# Mutating an antibody Fv against Cas2

The target was the CRISPR-associated endoribonuclease Cas2 from Alphaproteobacteria.

Target sequence: MAYFVVSYDLQDEKDYPELWEEMDRLKAVKCLLSMYLVELNSTAKDVREHLSSYIDQDDRLMVIEFSKKPSYQKALAGTNNWVNPRFN

Starting Fv, numbered sequentially along each chain (H: heavy, L: light; target residues take no prefix): VH: QVQLLQSGAELVRPGSSVKISCKASGYDFTRSDMHWVKQRPGQGLEWIGQILPFKDNTHYNGNFRDKATLTADKSSSTAYMHLSSLTSEDSAVYFCARAIPLDQDSTYWGQGTLVTVSA VL: DIQMTQSPASLSVSVGETVTITCRASENIYNQLIWYQQKQGKSPQLLVYAASNLKDGVPSRFSGSGSGTQYSLKINSLQSEDFGSYYCQHYGSFLWTFGAGTKLEIK

Predicted complex (target, then binder):
């Protein structure tokens, strides 16, 4: 299992309900307005390629694998519940 | 309960084409990958390609790009594979298999469809 | 493309013996590896996922191990119902690559 940050810039405030549903299926937590944290048995390349199916060609997407406890301030609700069990 | 039911055996002539189906039930058809796999008699498993029915995203083994075409009908939850320009090398059992994207702790396989190409 | 080299191609062994089947990947595959059992005339059945996790309902005499480029399936106290073919599979976001298979025959 590995941890990933998923960050995106989506064009023109389009609605992406299928992307949000996919993030829920992956049990990702939205930690900032354009940022998710997720734990998967995968690679950053594979996660990016899969999520590319849910966005338009002009949207921006970055996926970063990490292993150290993230440091954050005023993250969205649910972030502590995701982070604390994984780094305690 | 996940089920994949494939169409029945096909006996076809060289140079013709065949379309085999894989009807899915028991899961969200549009959000899972459907893979197709070839197995010649007494031989191993050979990956043909994958489709994600959500936007009909497809990826192929390069050896099959000019041989196989994958499609999906979301309204009937059915995946299809079209094989063209058939030769004796295409005689095989063809499987469909469902995988959950990025969470491949469970794959589900159809029963297989025998295709026989005979002069 | 990632290549999977599976060995041995076949084995003939007695009930009660221990068997090890190996797969070598051409590069690090980060434990993205599945082991299947296939009985003649049947679809492949998943035994092990993520290299080492036993699927629910699979007997505990099966175990997967390895990391990086080297992976193994071990069968302890082999039973008569264990004969058949075994395949490793690497997976990415879209691509599947199978090993050539190991035919396990019970003496």
């Amino acid at each position: 299992m590995a941890y990933f940050v998923v960050s995106y810039d989506l064009q023109d405030e389009k609605d992406y309900p299928e992307l949000w549903e996919e993030m829920d299926r992956l049990k990702a937590v939205k930690c900032l307005l354009s940022m998710y944290l997720v734990e998967l048995n995968s690679t950053a390349k594979d996660v990016r390629e899969h999520l590319s199916s849910y966005i338009d060609q002009d949207d921006r997407l970055m996926v970063i694998e990490f292993s150290k406890k993230p440091s954050y301030q005023k993250a969205l609700a649910g972030t502590n519940n995701w982070v604390n069990p994984r780094f305690n | 309960q996940v089920q994949l039911l494939q169409s029945g055996a096909e006996l076809v002539r060289p140079g013709s084409s065949v379309k085999i189906s894989c009807k899915a039930s028991g899961y969200d058809f549009t959000r899972s990958d459907m893979h197709w796999v070839k197995q010649r008699p007494g031989q191993g498993l050979e990956w043909i390609g994958q489709i994600l029915p959500f936007k009909d995203n497809t990826h192929y083994n390069g050896n099959f790009r000019d041989k196989a075409t994958l499609t999906a009908d979301k309204s009937s939850s059915t995946a299809y594979m079209h094989l063209s320009s058939l030769t004796s090398e295409d005689s095989a059992v063809y499987f469909c298999a469902r995988a959950i994207p990025l969470d491949q702790d469970s794959t589900y396989w159809g029963q297989g469809t025998l295709v026989t190409v005979s002069a | 493309d990632i290549q999977m080299t599976q060995s041995p191609a076949s084995l003939s062994v007695s009930v009660g013996e221990t068997v090890t089947i190996t797969c070598r990947a051409s590069e690090n595959i980060y434990n993205q590896l599945i082991w299947y059992q296939q009985k003649q005339g049947k679809s492949p059945q998943l035994l092990v996922y993520a290299a080492s996790n036993l699927k629910d309902g699979v007997p505990s005499r099966f175990s997967g191990s390895g990391s990086g480029t080297q992976y193994s399936l071990k069968i302890n106290s082999l039973q008569s119902e264990d004969f058949g073919s075994y395949y490793c599979q690497h997976y990415g976001s879209f691509l599947w690559t199978f090993g050539a298979g190991t035919k396990l025959e019970i003496k």

All structures and binding outcomes were computed with a model rather than measured.

## H:R31H and H:L102G

In the starting design, H:Arg31 of CDR-H1 lay against Glu18 and Tyr54 and formed a salt bridge with Glu21. H:Leu102 of CDR-H3 nestled among Leu26, Leu40, Asp46, Val47 and His50. Together, H:R31H and H:L102G likely made the Fv a far looser binder.

The model could not place this mutant reliably on the target. Losing the salt bridge, emptying a largely hydrophobic pocket, or both could have been responsible.

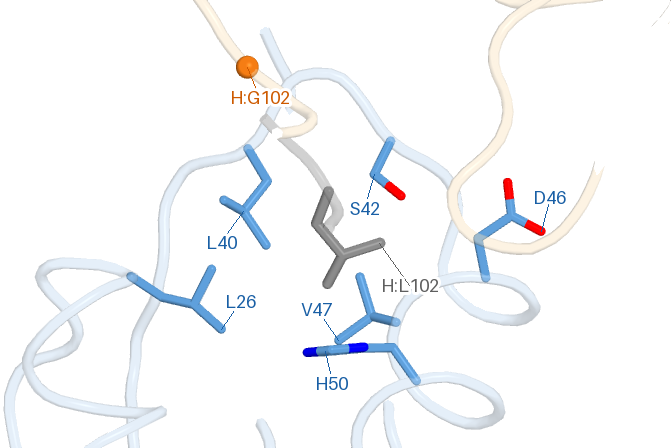
H:L102G overlaid on the earlier pose near Leu26, Leu40, Val47 and His50, with the old side chain gray, the new residue orange and target residues blue. Throughout, dashed lines are the polar contacts of just the one model drawn; the description keeps to bonds found in a majority of the models.

## H:L52F

H:Leu52 in CDR-H2 only grazed Ser53 and Tyr54. Against Cas2, H:L52F made for a better predicted binder and became the current lead.

The phenylalanine rested on His50, Ser53 and Tyr54, probably covering helix surface that leucine had left open. Nearby, H:Lys55 gained a hydrogen bond to the Ile55 backbone and H:Asn57 one to Ser53, although L:Ser93 lost its bond to Glu49.

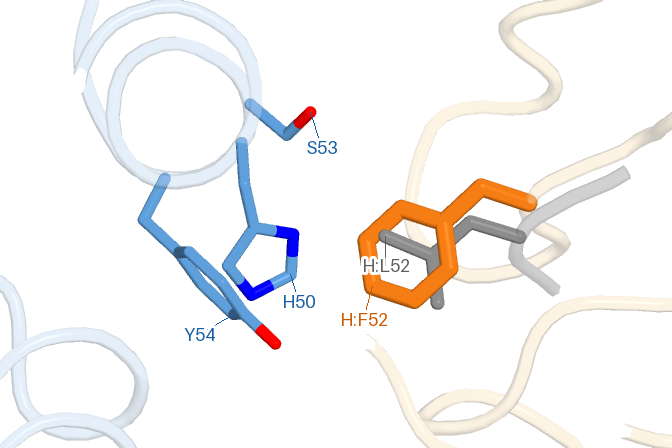
H:L52F beside His50, Ser53 and Tyr54.

## H:N57S and H:I100Y

H:Asn57 was hydrogen-bonded to Ser53, while H:Ile100 in CDR-H3 brushed Arg25. Predicted binding after H:N57S and H:I100Y was weaker than that of the current lead.

H:Tyr100 leaned on Arg25, but H:Ser57 held no lasting contact. H:Phe52 also left His50, and H:Lys55 lost its backbone bond. These CDR-H2 losses may have outweighed the new packing, though neither mutation was tested alone.

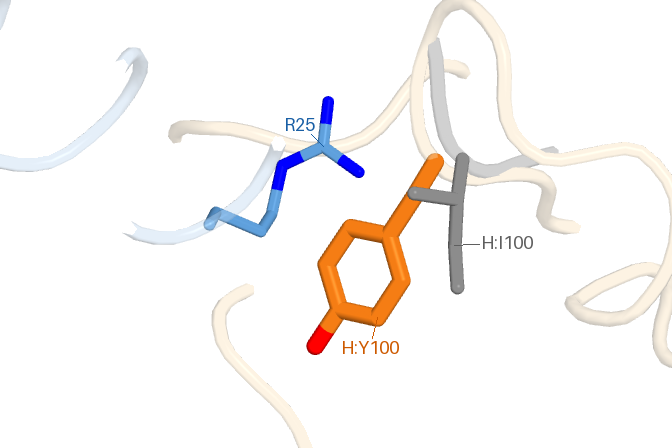
H:I100Y beside Arg25.

## H:F52Q

H:Phe52 covered His50, Ser53 and Tyr54. As far as modelled binding went, H:F52Q was detrimental.

Glutamine hydrogen-bonded to Ser53 but gave up the ring's packing, and the neighboring bonds from H:Lys55 and H:Asn57 disappeared. Even with bonds regained by the light chain, a flexible amide seemed a poor substitute for an aromatic face.

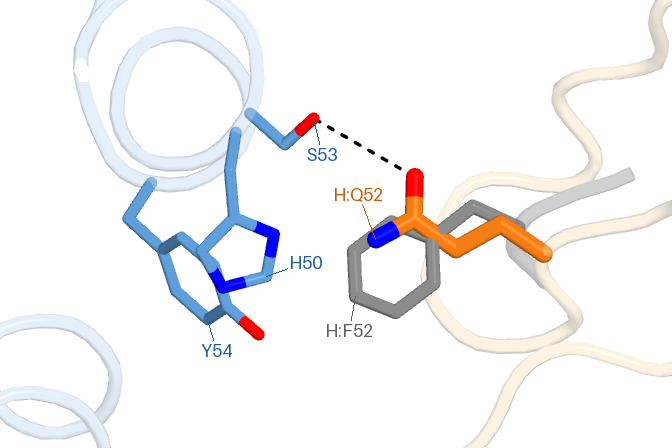
H:F52Q with His50, Ser53 and Tyr54.

## H:K55R and L:G92S

H:Lys55 in CDR-H2 touched Ser53, bonded to the Ile55 backbone and formed a salt bridge with Asp56. L:Gly92 in CDR-L3 scarcely reached Asp46. Together, H:K55R and L:G92S increased the Fv's predicted affinity, and this mutant became the current lead.

Arginine kept the salt bridge, lay against Ile55 and bonded to the backbones of both Tyr54 and Ile55. Its branched guanidinium group plausibly suited the exposed carbonyls at the helix end. L:Ser92 remained marginal, but L:Gln32 now met Ser42 and L:Phe94 met Asp46, so the gain could not be assigned to either mutation alone.

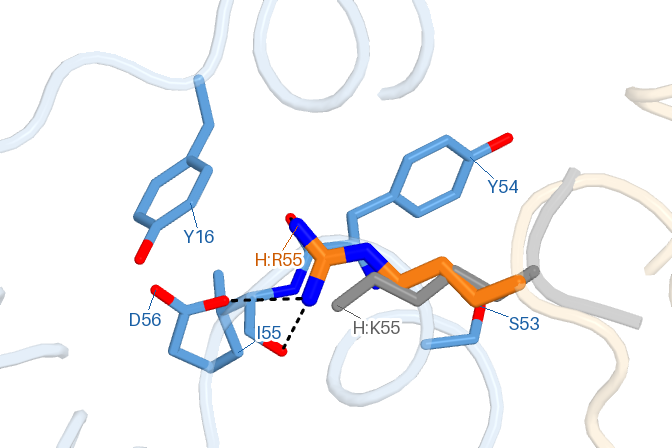
H:K55R among Ser53, Tyr54, Ile55 and Asp56.

## H:F52L and H:R55K

H:Phe52 lay over His50, Ser53 and Tyr54, and H:Arg55 engaged Tyr54, Ile55 and Asp56. The mutant carrying H:F52L and H:R55K was predicted to bind far more weakly than the current lead.

Both restored residues made only glancing contact, and L:Phe94 withdrew from Asp46 and His50. This Fv differed from the start only by L:G92S, so the serine apparently could not sustain the improvement without the CDR-H2 changes.

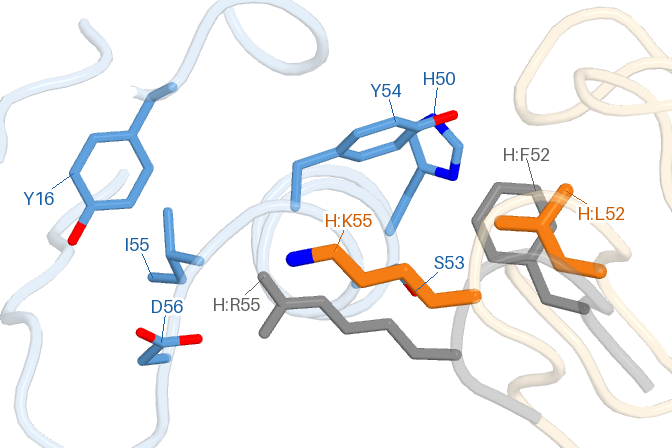
H:R55K and H:F52L near His50, Ser53, Tyr54, Ile55 and Asp56.

## H:I100D

In the current lead, H:Ile100 rested against Arg25. H:I100D likely made the Fv a much looser binder.

Aspartate formed a salt bridge with Arg25, but neighboring H:Pro101 lost its backbone hydrogen bond to that residue. The new charge may have drawn the arginine away from its partner, and an exposed ion pair often barely repays the cost of shedding water.

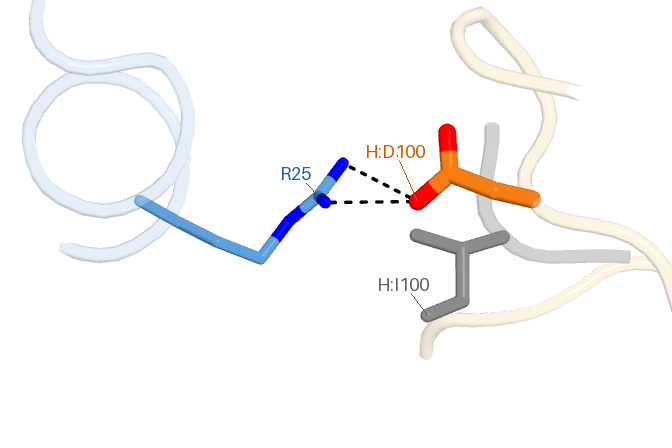
H:I100D next to Arg25.

## H:R55I and L:S92T

H:Arg55 held the Tyr54 and Ile55 backbones and the Asp56 carboxylate, whereas L:Ser92 just skimmed Asp46. Against Cas2, H:R55I with L:S92T made for a far worse predicted binder.

No dependable bound structure emerged. Isoleucine could supply neither arginine's charge nor its side-chain hydrogen bonds, a plausible cause, although the threonine might also have contributed.

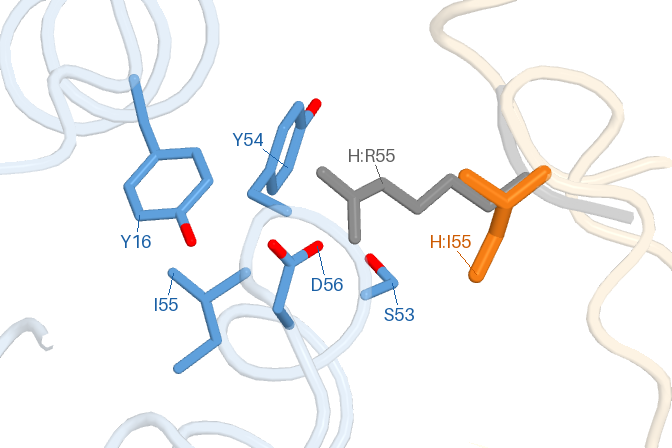
H:R55I superimposed on the earlier pose near Tyr54, Ile55 and Asp56.

## H:F54W and H:L102G

H:Phe54 in CDR-H2 sat against Glu18 and Tyr54, and H:Leu102 against Leu26, Asp46, Val47 and His50. Computed binding after H:F54W and H:L102G was far weaker.

The Fv's position on the target was uncertain. Glycine at H:102 had now accompanied this result twice, which cast suspicion on the vacated pocket and left the effect of tryptophan unknown.

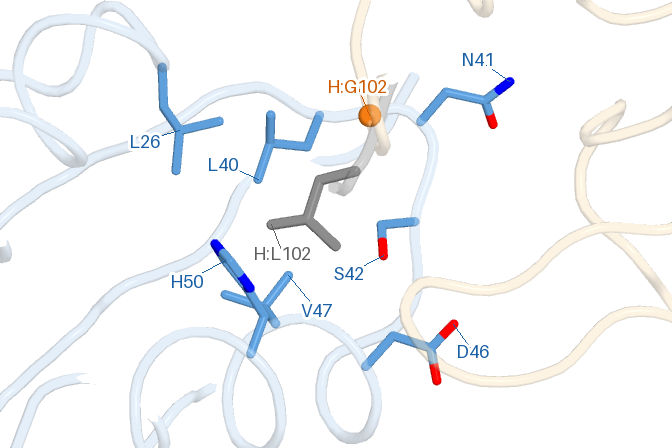
H:L102G laid onto the earlier pose amid Leu26, Leu40, Asp46, Val47 and His50.

## H:F52Y and L:Y30I

H:Phe52 contacted His50, Ser53 and Tyr54, while L:Tyr30 in CDR-L1 had only slight contact with Asn41. For predicted binding, the pairing of H:F52Y and L:Y30I was detrimental.

H:Tyr52 stayed on His50 and Tyr54 and hydrogen-bonded to the latter. L:Ile30 reached Ser42, which L:Gln32 released. H:Arg55 traded its Tyr54 backbone bond for one to Ser53 and stopped packing against Ile55. The added hydroxyl may have disturbed CDR-H2, but the light-chain mutation could equally have been responsible.

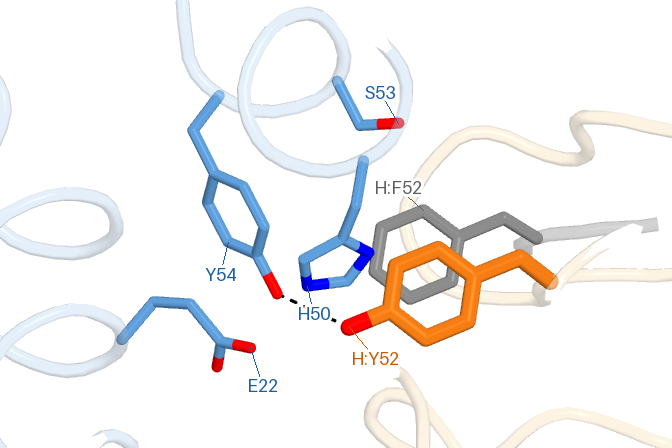
H:F52Y with Glu22, His50, Ser53 and Tyr54.

## L:S92E

L:Ser92 sat at the fringe of the interface, hardly meeting Asp46. The L:S92E change decreased the Fv's expected affinity.

Glutamate formed a salt bridge with Lys45 but also came close to the like-charged Glu49, and L:Phe94 lost contact with Asp46. Repulsion from this acidic stretch of helix probably outweighed the new attraction.

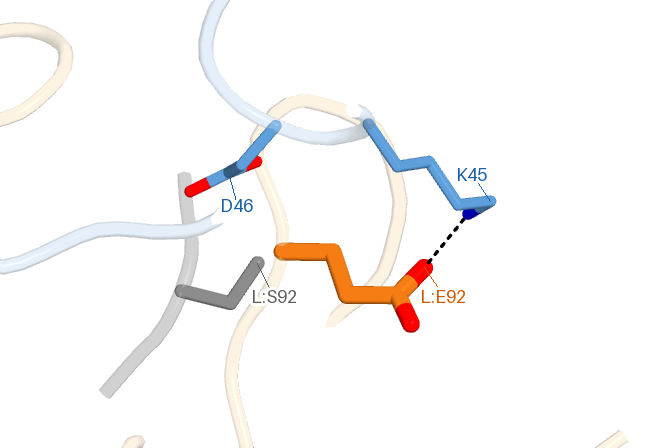
L:S92E near Lys45 and Asp46.

## H:L102S

H:Leu102 occupied the pocket lined by Leu26, Asp46, Val47 and His50. Modelled binding of the H:L102S mutant was far weaker than that of the current lead.

The model found no convincing arrangement for the complex. As the only mutation, this one isolated the importance of H:102. A small polar side chain presumably left the pocket's nonpolar walls without a partner.

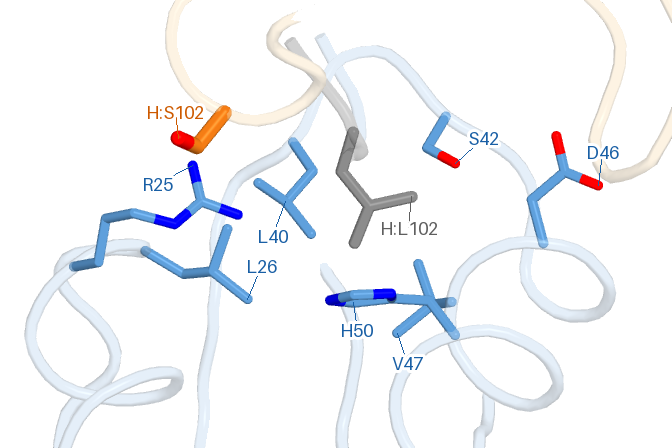
H:L102S overlaid on the earlier pose near Leu26, Leu40, Asp46, Val47 and His50.

## H:F54H

H:Phe54 lay against Glu18 and Tyr54. H:F54H likely made the Fv a far looser binder.

Histidine touched the same residues, H:Arg55 gained contacts and L:Phe94 left His50, so the contacts did not explain the size of the drop. The smaller, more polar ring may simply have been less favorable to bury.

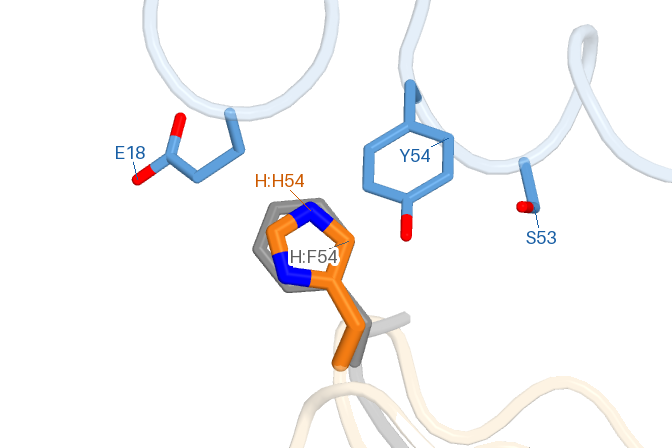
H:F54H beside Glu18, Ser53 and Tyr54.

## H:I100V and H:L102T

Within CDR-H3, H:Ile100 met Arg25 and H:Leu102 filled the pocket by Leu26 and Val47. Against Cas2, H:I100V with H:L102T made for a much worse modelled binder.

The mutant could not be positioned with confidence. Both side chains had shrunk, and threonine, short and polar like serine, was the likelier cause, though valine was never tested alone.

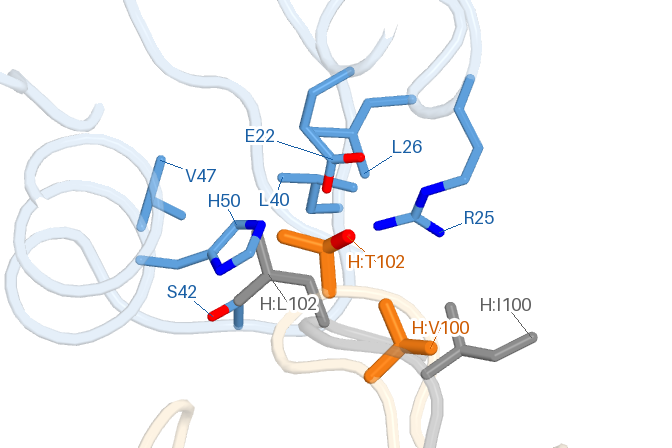
H:L102T and H:I100V placed on the earlier pose near Arg25, Leu26, Val47 and His50.

## H:F52I and H:L102H

H:Phe52 and H:Leu102 both touched His50, the former alongside Ser53 and Tyr54, the latter alongside Leu26, Asp46 and Val47. Predicted binding after H:F52I and H:L102H was far weaker.

Again, no trustworthy complex resulted. Isoleucine removed the aromatic face at H:52, while histidine brought polar nitrogens to a position facing nonpolar side chains. Either could have unsettled the interface.

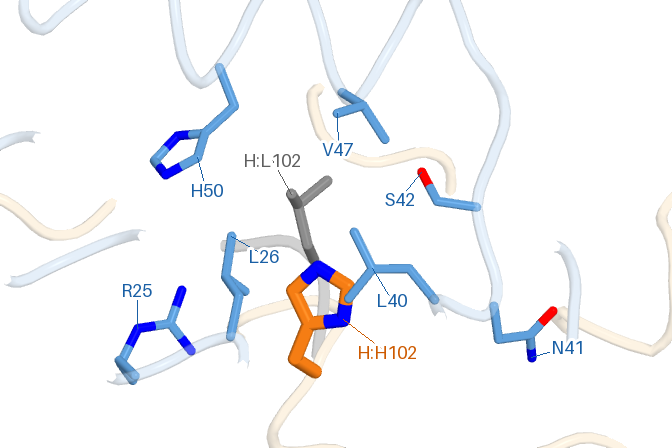
H:L102H superimposed on the earlier pose among Leu26, Leu40, Val47 and His50.

## H:R55K and H:L102F

H:Arg55 engaged Tyr54, Ile55 and Asp56, and H:Leu102 contacted Leu26, Asp46, Val47 and His50. As far as computed binding went, H:R55K with H:L102F was roughly neutral, and the current lead was retained.

H:Phe102 packed against Leu26, Leu40, Ser42, Val47 and His50, suggesting that the pocket could accept a larger hydrophobic group. Lysine kept the Ile55 backbone bond but not the salt bridge. New hydrogen bonds linked H:Asn57 to Ser53, H:His59 to Glu49 and H:Gln104 to Asn41. The mutations might each have been neutral, or a gain might have offset a loss.

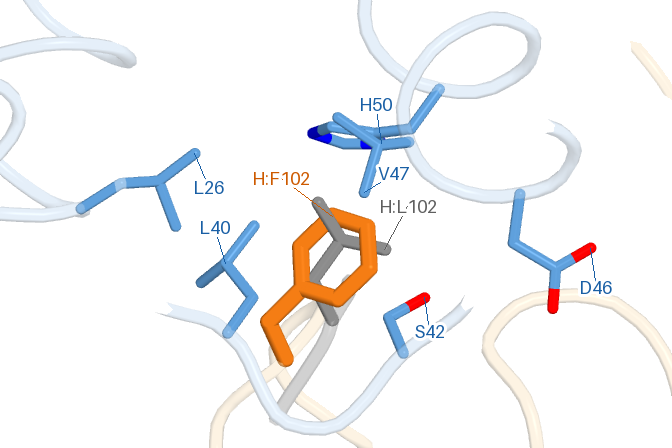
H:L102F among Leu26, Leu40, Ser42, Asp46, Val47 and His50.

## H:R55L

H:Arg55 bonded to the Tyr54 and Ile55 backbones and paired with Asp56. The H:R55L change greatly decreased the Fv's predicted affinity.

Leucine touched only Ser53, and both H:Phe52 and L:Phe94 slipped off His50. Together with the isoleucine mutant, this suggested that the site needed a positively charged hydrogen-bond donor, for which hydrophobic bulk could not substitute.

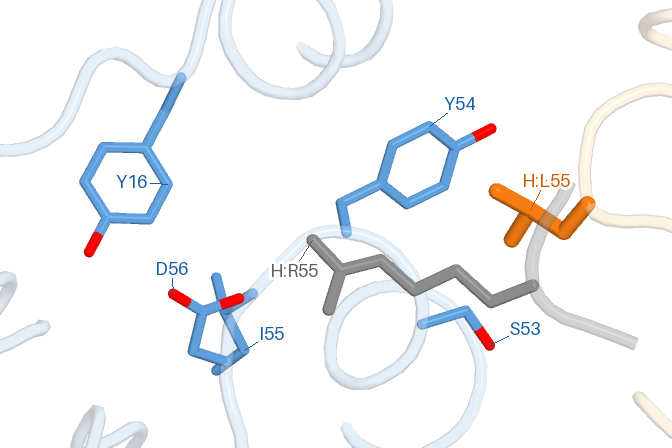
H:R55L near Ser53, Tyr54, Ile55 and Asp56.

## What Cas2 wants from a binder

The best design carried H:L52F, H:K55R and L:G92S. It was predicted to bind far better than the starting Fv, with moderate confidence in the modelled interface.

Final sequence: VH: QVQLLQSGAELVRPGSSVKISCKASGYDFTRSDMHWVKQRPGQGLEWIGQIFPFRDNTHYNGNFRDKATLTADKSSSTAYMHLSSLTSEDSAVYFCARAIPLDQDSTYWGQGTLVTVSA VL: DIQMTQSPASLSVSVGETVTITCRASENIYNQLIWYQQKQGKSPQLLVYAASNLKDGVPSRFSGSGSGTQYSLKINSLQSEDFGSYYCQHYSSFLWTFGAGTKLEIK

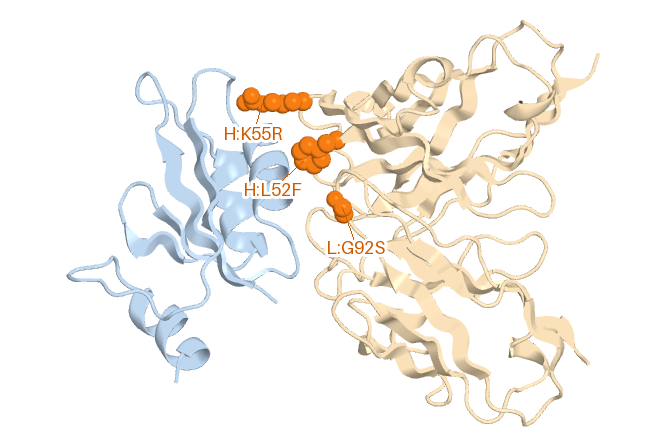
The final complex, with Cas2 pale blue, the Fv pale orange and side chains that differ from the start as orange spheres.

The predictions favored a large hydrophobic side chain at H:102, in the pocket formed by Leu26, Val47 and His50. Leucine served, and phenylalanine appeared to be tolerated. In CDR-H2 they favored phenylalanine at H:52, over His50, Ser53 and Tyr54, and at H:54, against Glu18 and Tyr54. H:55 called for a long, positive side chain facing Asp56 and the nearby backbone, with arginine in the best design.

Around this core, H:Ile100 and the H:Pro101 backbone held Arg25, H:Arg31 paired with Glu21, L:Gln32 met Ser42, and L:Phe94 covered Asp46, Glu49 and His50. Of these supporting positions, only H:100 was mutated on its own.

The predictions argued against small or polar residues at H:102, leucine or glutamine at H:52, histidine at H:54 and aliphatic residues at H:55. They also disfavored acidic residues at H:100 and L:92, where a new salt bridge came with lost neighboring contacts and weaker modelled binding.